# A minibinder against a Ty1/copia-type reverse transcriptase protein

The target was a reverse transcriptase Ty1/copia-type domain-containing protein from Pentapetalae, possibly a single domain of it. The binder was a helical miniprotein of 73 residues.

Target sequence: MKDVFEMTDLGLMTYFLGMEITQKKNEIFICQKKYAKEILKKFQLDECKIMNTPMNQKEKFSKEDGADKVDEMHFRSLIGCLMYLTPTRPNILFPVSVLSRFMHCASELHLKATKRVVRYIKGTINYGVRYY

Starting binder sequence: GLEEAKYYLRLYRRYARNGARKLRDYKRLLKKHPDDEYLKGKGVGELHNVAKHKAIARRLTARVERLERELAQ

Co-folded model of the target and the binder:
């Protein structure tokens, strides 16, 4: 009777994964709108101004950039949360991977750049991946 | 032809069913270990695999139906 692929079971776990699935005749759409909203609230960026791109293309990062260091656990938590958004937002995979290199030595500049990715996510809250 | 399309249709339906079983297992494990990042990642990956395999099976269903109509002419 019921399809083994029933989204209600996965929907009951959306608090942990935030996955939302829409099935149409010729399309399956997967997004993480609820999870993205939770991340915005968790890091107090739900009222931030949006950004149109996840990273400044001209910006280069180094471990020794002269900026003050930030709390390592806080930075790692933020990066970890962003990694769970990459399956439905492939275009943040590279920015997140670059910034993840600094988990042990994060500076205020690294944190600022990572928060920019979050601001981009706010502006693209409905993005997802389609399967035809 | 038709028999080849039927073979691959059965195959991708099986992949989707097997993937759905894995998702139920991940759901059960995540209830016990809700902060396990590895299990979360595996669950998300398998969800996308199941969606992909269902899409392929849908297209193969349409192909099989078309080929059956052509043979019935």
């Amino acid at each position: 009777m019921k399809d083994v692929f029933e989204m209600t079971d996965l929907g009951l776990m959306t608090y942990f994964l935030g996955m939302e699935i829409t099935q149409k005749k010729n399309e399956i759409f997967i997004c993480q709108k609820k999870y993205a909203k939770e991340i915005l609230k968790k890091f107090q960026l739900d009222e931030c101004k949006i950004m149109n791109t996840p990273m400044n293309q001209k910006e280069k990062f180094s471990k020794e950039d002269g900026a003050d260091k930030v709390d390592e656990m806080h930075f790692r938590s933020l990066i970890g949360c962003l990694m769970y958004l990459t399956p439905t937002r492939p275009n943040i995979l590279f920015p997140v991977s670059v910034l993840s290199r600094f988990m042990h030595c994060a500076s205020e500049l690294h944190l600022k750049a990572t928060k920019r990715v979050v601001r981009y996510i706010k502006g693209t809250i409905n993005y997802g991946v389609r399967y035809y | 032809g038709l028999e080849e399309a039927k073979y691959y249709l059965r195959l991708y339906r099986r992949y989707a069913r097997n993937g759905a079983r894995k998702l139920r297992d991940y759901k059960r494990l995540l209830k016990k270990h809700p902060d396990d990042e590895y299990l979360k990642g595996k669950g998300v990956g398998e969800l996308h695999n199941v969606a992909k395999h269902k899409a392929i099976a849908r297209r193969l269903t349409a192909r099989v139906e078309r080929l059956e109509r052509e043979l019935a002419q």

The site on the target combined hydrophobic strand residues (I21, I28, I30 and Y131) with loop residues (D9, L10, M13, F16, L17 and M19) and a helical stretch carrying Y84 and P87. The starting binder met it mainly through its second helix. All structures and binding outcomes described here were predicted by a model rather than measured. Each mutant was made from, and compared with, the best design up to that point, called the parent.

Mutant 1. Three binder residues were changed: L to Y at position 23 and L to A at position 30 in the first helix, and Y to R at position 38 in the second. None had been in steady contact with the target. The mutant was predicted to be a weaker binder than the parent and was set aside. It could not be placed reliably on the target, so contacts did not explain the loss.

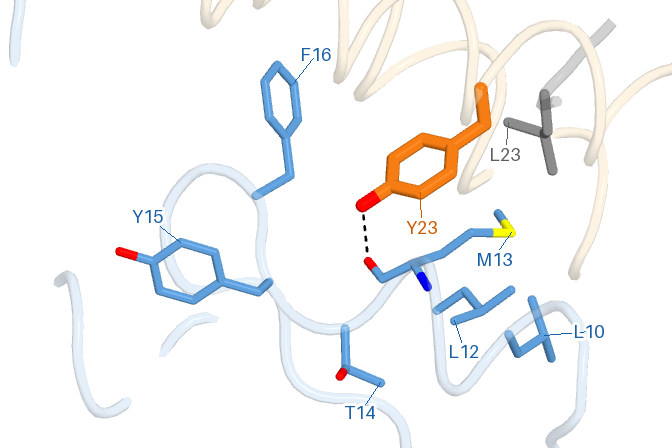
L to Y at position 23, with the old side chain gray, the new one orange, and target residues including L10, M13 and F16 blue. The close-ups each come from a single predicted structure, whose polar contacts are dashed; the text follows the consensus of the predictions, so the two can differ.

Mutant 2. The change was L to F at position 47, in the second helix, where leucine had nestled among target L10, M19, I21 and I30. It compromised predicted affinity, and leucine stayed. No dependable binding arrangement emerged. Both residues are hydrophobic, so the larger, rigid ring probably fitted this patch less well.

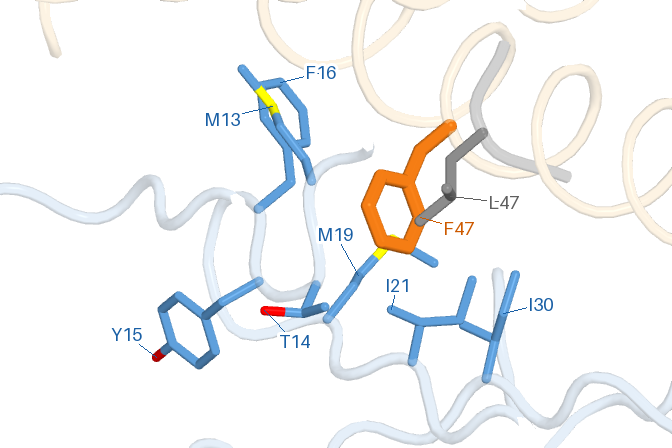
L to F at position 47, with target F16, M19, I21 and I30.

Mutant 3. The change was K to V at position 52, in the second helix, where lysine had rested against target Y131. Set against the parent, the mutant's modelled binding was inferior, and it was dropped. Its placement was uncertain. Valine may have been too short to reach the tyrosine, and its branching also suits a helix less well.

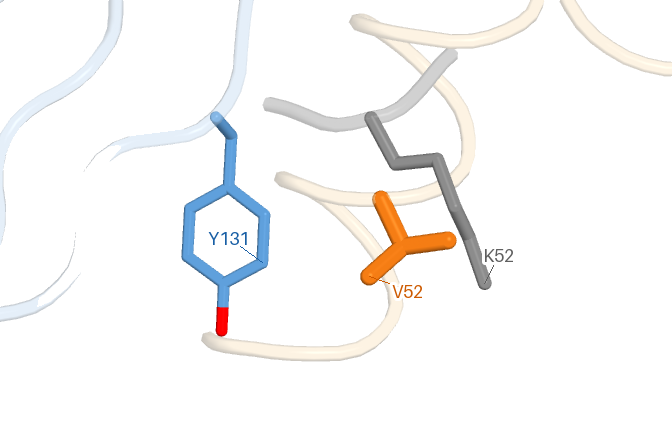
K to V at position 52, with target Y131.

Mutant 4. This combined K to M at position 27, H to E at position 48 and A to E at position 55. Binder K27 had touched target M13, and A55 had touched target Y131. Binder H48 had lain against target I30, P87 and Y131, hydrogen bonding to the tyrosine. When these changes were introduced, predicted binding declined, and none was kept. The model gave no trustworthy complex. Negative charges near a largely nonpolar surface may have been costly, but no single change could be blamed.

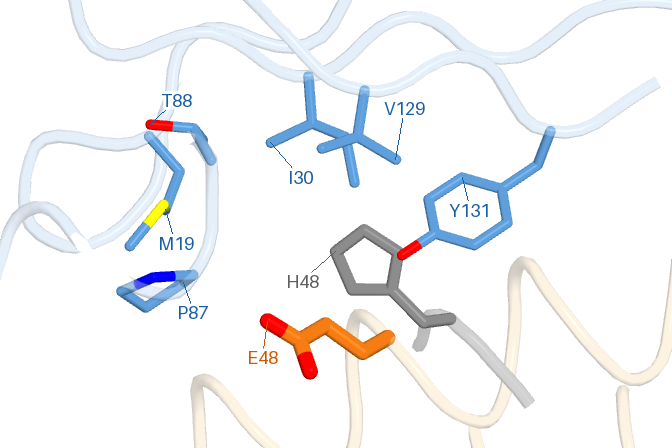
H to E at position 48, with target I30, P87 and Y131.

Mutant 5. The change was I to K at position 56, a second-helix residue with no lasting target contact. Computed binding was far better than the parent's, and this mutant became the new parent. Lysine made no lasting contact either, leaving the gain unexplained at the interface. One possibility is that a charged residue suited a solvent-facing position and favored the helix arrangement used for binding.

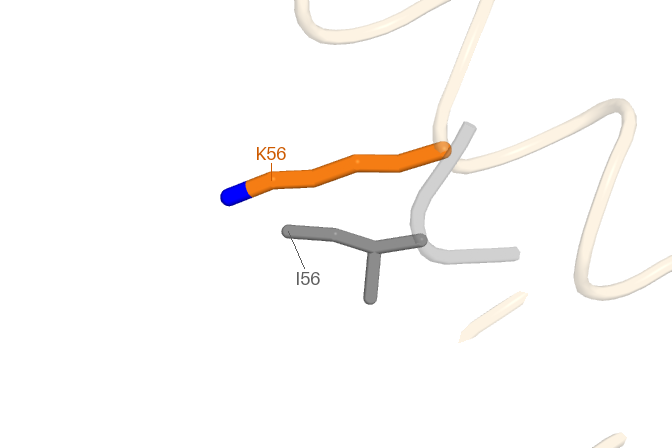
I to K at position 56, with no target residue near enough to draw.

Mutant 6. The change was V to L at position 44, in the second helix, where valine had contacted target L17, M19 and P87. Predicted binding deteriorated, so valine was retained. Leucine still met L17 and M19 but lost P87, suggesting that the more compact valine fitted better between the target's loop and helix.

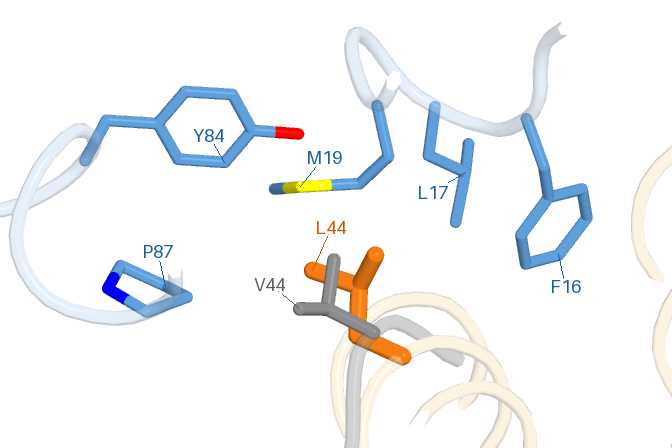
V to L at position 44, with target L17, M19, Y84 and P87.

Mutant 7. The change was A to R at position 51, in the second helix, where alanine had sat against target I28 and Y131. The mutant was predicted to be a far weaker binder than the parent and was discarded. It had no well-defined position on the target. A long, charged side chain probably could not fit where a methyl group had faced the strands.

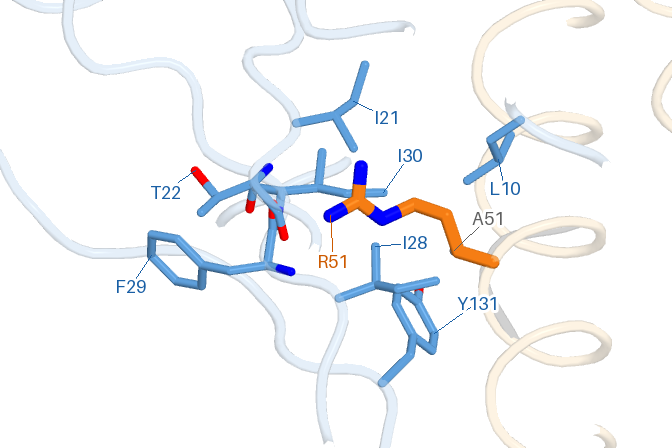
A to R at position 51, laid onto the parent's pose, with target I21, I28, I30 and Y131.

Mutant 8. Three changes fell in the second helix: G to A at position 43, H to K at position 48 and A to K at position 55. The glycine had grazed target F16 and L17, the histidine had contacted I30 and hydrogen bonded to Y131, and the alanine had met Y131 and Y132. Together the changes severely compromised predicted affinity, and all were dropped. No reliable complex emerged. Crowding or loss of the histidine's hydrogen bond could have contributed, but the effects were not separable.

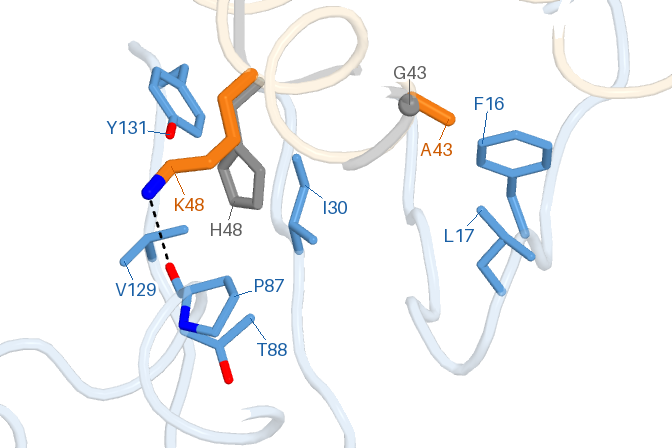
H to K at position 48 and G to A at position 43, with target F16, L17, I30 and Y131.

Mutant 9. The change was K to H at position 54, in the second helix. Lysine had lain along target L10 and I28 and hydrogen bonded to Q23. Compared with the parent's, this mutant's modelled binding was superior, and it was carried forward. Histidine kept I28 and exchanged the other contacts for target F5 and T8. A shorter, mostly neutral side chain may have suited this spot well enough to outweigh the lost bond.

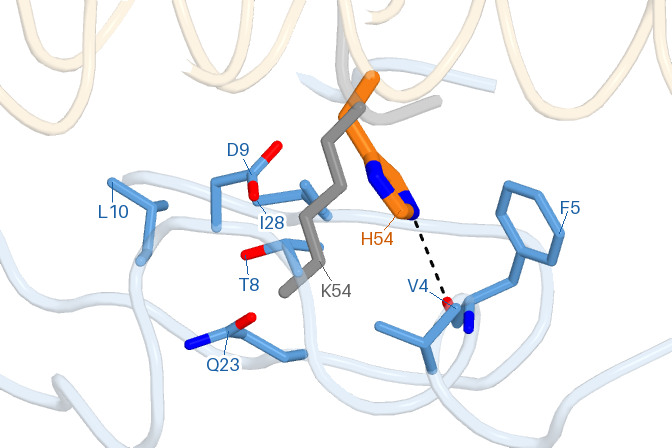
K to H at position 54, with target F5, T8, L10, Q23 and I28.

Mutant 10. The change A to R at position 51 was made in the new parent, where alanine still touched target I28 and Y131. With arginine introduced, predicted binding declined sharply, and the parent stood. Again the binder could not be placed with confidence, suggesting that histidine at position 54 had opened no room for arginine.

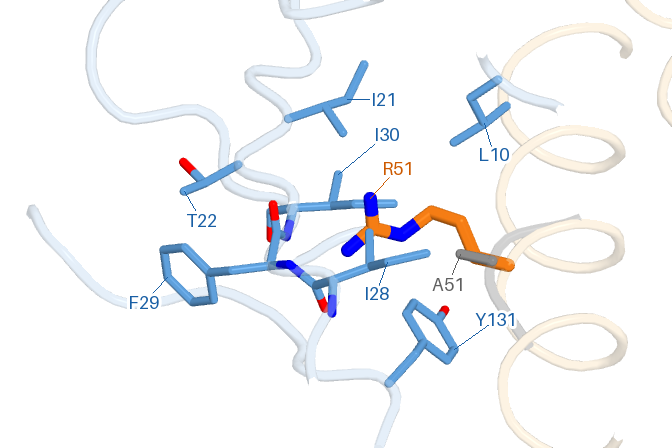
A to R at position 51, overlaid on the parent's pose, with target L10, I28, I30 and Y131.

Mutant 11. This combined A to M at position 20 and L to M at position 23, both in the first helix, with H to T at position 54. In the parent, the alanine had touched target D9, the leucine M13 and F16, and the histidine F5, T8 and I28. Computed binding was better, and all three changes passed into the next parent. Binder M20 reached target L10 as well as D9, M23 kept the leucine's partners, and T54 met target D9 and I28. Elsewhere, binder R17 settled against target T8 with a backbone-to-backbone hydrogen bond, binder R58 hydrogen bonded to target Q23, and binder K40 lost target L17. Closer engagement of the target's T8 to L10 stretch may have helped, though no change could be credited alone.

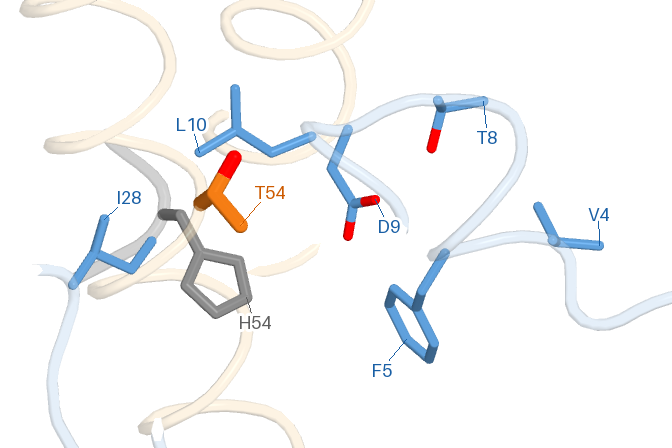
H to T at position 54, with target F5, T8, D9 and I28.

Mutant 12. The change was K to G at position 27, in the first helix, where lysine had leaned on target F16. Predicted binding remained comparable, and the parent was kept. Glycine made no steady contact, and the backbone bond between binder R17 and target T8 disappeared. Neither interaction therefore seemed essential.

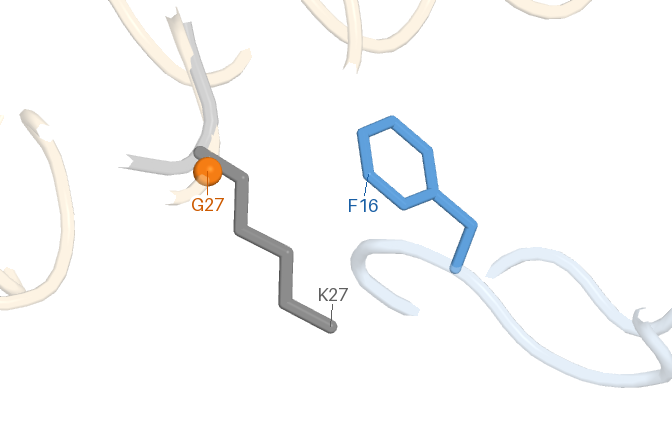
K to G at position 27, with target F16.

Mutant 13. The change was R to P at position 58, in the second helix. Arginine had formed a salt bridge with target D9 and a hydrogen bond to Q23. The mutant was predicted to be an equivalent binder and did not replace the parent. Proline only brushed target K25 and N26, while binder A55 gained contact with target I28. Proline usually disturbs helices, so this tolerance was notable. The arginine's bonds may have added little because water competes for such polar groups.

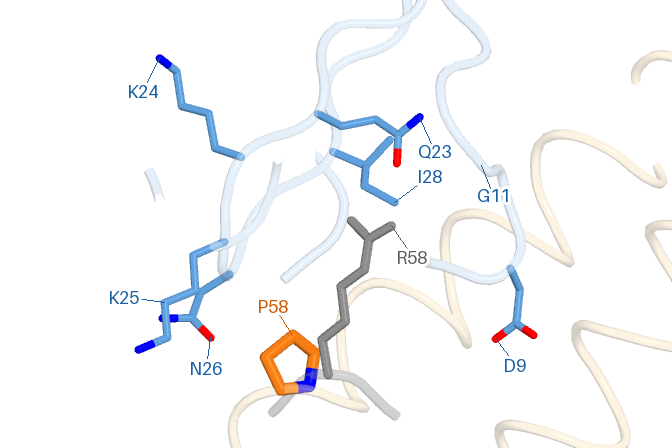
R to P at position 58, with target D9, Q23, K25 and N26.

Mutant 14. The change was G to V at position 43, where glycine had lightly touched target F16 and L17. It greatly compromised modelled affinity and was not kept. Valine pressed against both residues, but binder L47 lost target F16, and binder R17 lost its contact and backbone bond with target T8. The added bulk probably wedged the binder away, gaining local contact at the expense of the wider fit.

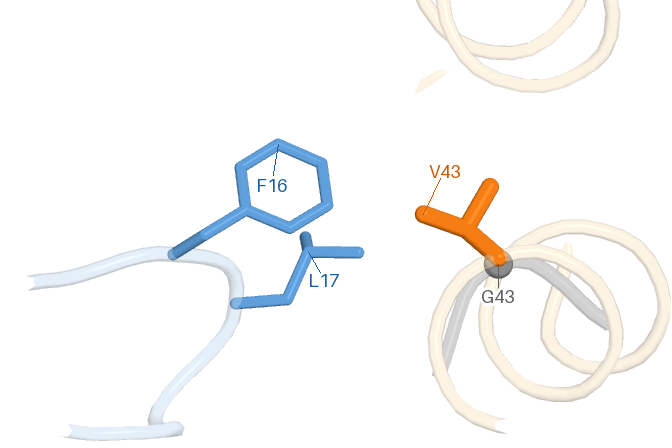
G to V at position 43, with target F16 and L17.

Mutant 15. The change was A to E at position 51, where alanine in this parent had contacted target Y131. Set against the parent, predicted binding was far inferior, and alanine stayed. Glutamate touched target I28, I30 and Y131, while binder R17 let go of target T8 and binder T54 lost target D9. Burying a carboxylate among nonpolar residues was probably costly. Since arginine had also fared badly, size or buried charge seemed a likelier cause than the sign of the charge.

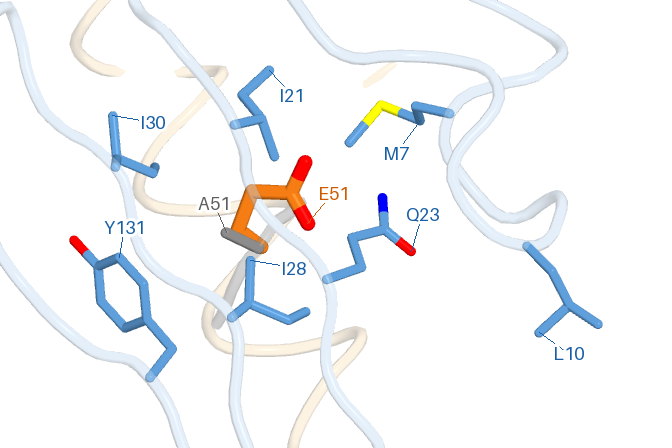
A to E at position 51, with target I28, I30 and Y131.

Mutant 16. This combined R to H at position 17, H to M at position 48 and A to W at position 51. The arginine had contacted target T8 and bonded to its backbone, the histidine had touched I30 and hydrogen bonded to Y131, and the alanine had faced Y131. Computed binding declined steeply, and the mutant was discarded. The model found no convincing placement. Tryptophan's bulk was a plausible cause, given the earlier results at position 51, but methionine also could not reproduce the histidine's hydrogen bond, and no change was isolated.

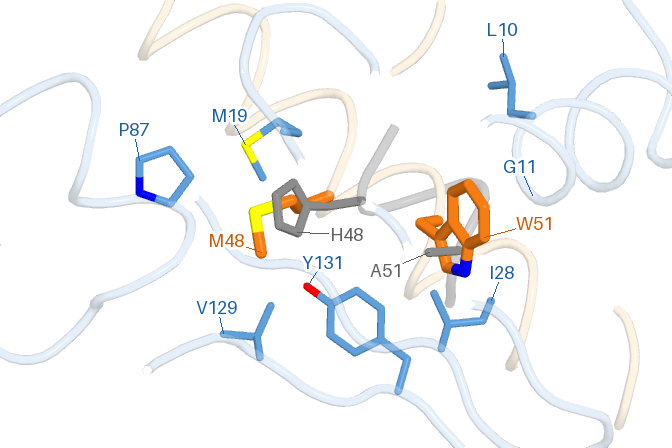
H to M at position 48 and A to W at position 51, with target I28, P87 and Y131.

Mutant 17. The change was M to Y at position 20, where methionine had rested on target D9 and L10. Predicted binding was about equal to the parent's, so methionine remained. Tyrosine only skimmed target M7, D9 and M13, while binder M23 picked up target L10, which may have compensated.

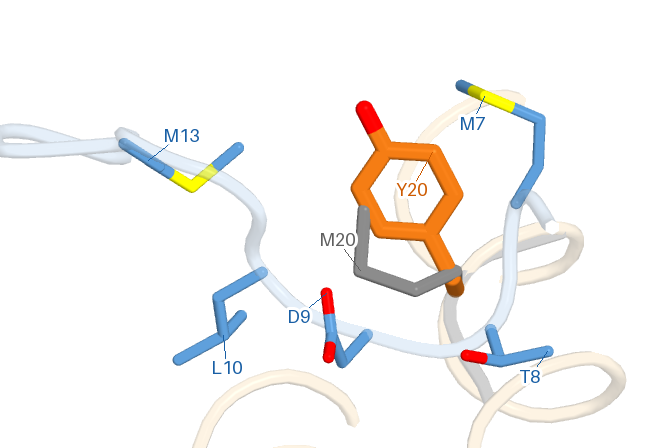
M to Y at position 20, with target M7, D9, L10 and M13.

The best design overall was mutant 11, predicted to bind far better than the start and with a confidently modelled interface. Relative to the start, it carried A to M at position 20, L to M at position 23, K to T at position 54 and I to K at position 56.

Final binder sequence: GLEEAKYYLRLYRRYARNGMRKMRDYKRLLKKHPDDEYLKGKGVGELHNVAKHTAKARRLTARVERLERELAQ

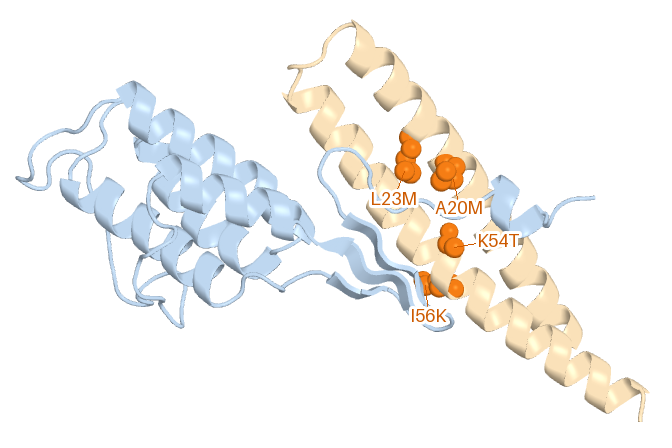
The whole final complex, with the target pale blue, the binder pale orange, and side chains that differ from the start as orange spheres.

The predictions favored a binder whose second helix fitted closely against the target's hydrophobic surface. That meant a compact valine at position 44 against target L17, M19, Y84 and P87, and leucine at 47 against F16, M19, I21 and I30. Very small residues were preferred nearby: glycine at 43 and alanine at 51. Binder H48, K52 and A55 also gathered around target Y131, with histidine supplying a hydrogen bond, although 48 and 55 were changed only in combinations.

Around this core, the predictions favored lysine over isoleucine at 56 and histidine over lysine at 54, with a further gain from threonine at 54 together with methionines at 20 and 23. Positions 20, 27 and 58 each tolerated a very different residue. The changes to avoid, by these predictions, were shortening K52 to valine, enlarging the hydrophobic residues at 44 or 47 and, above all, placing bulk at 43 or a large, charged side chain at 51.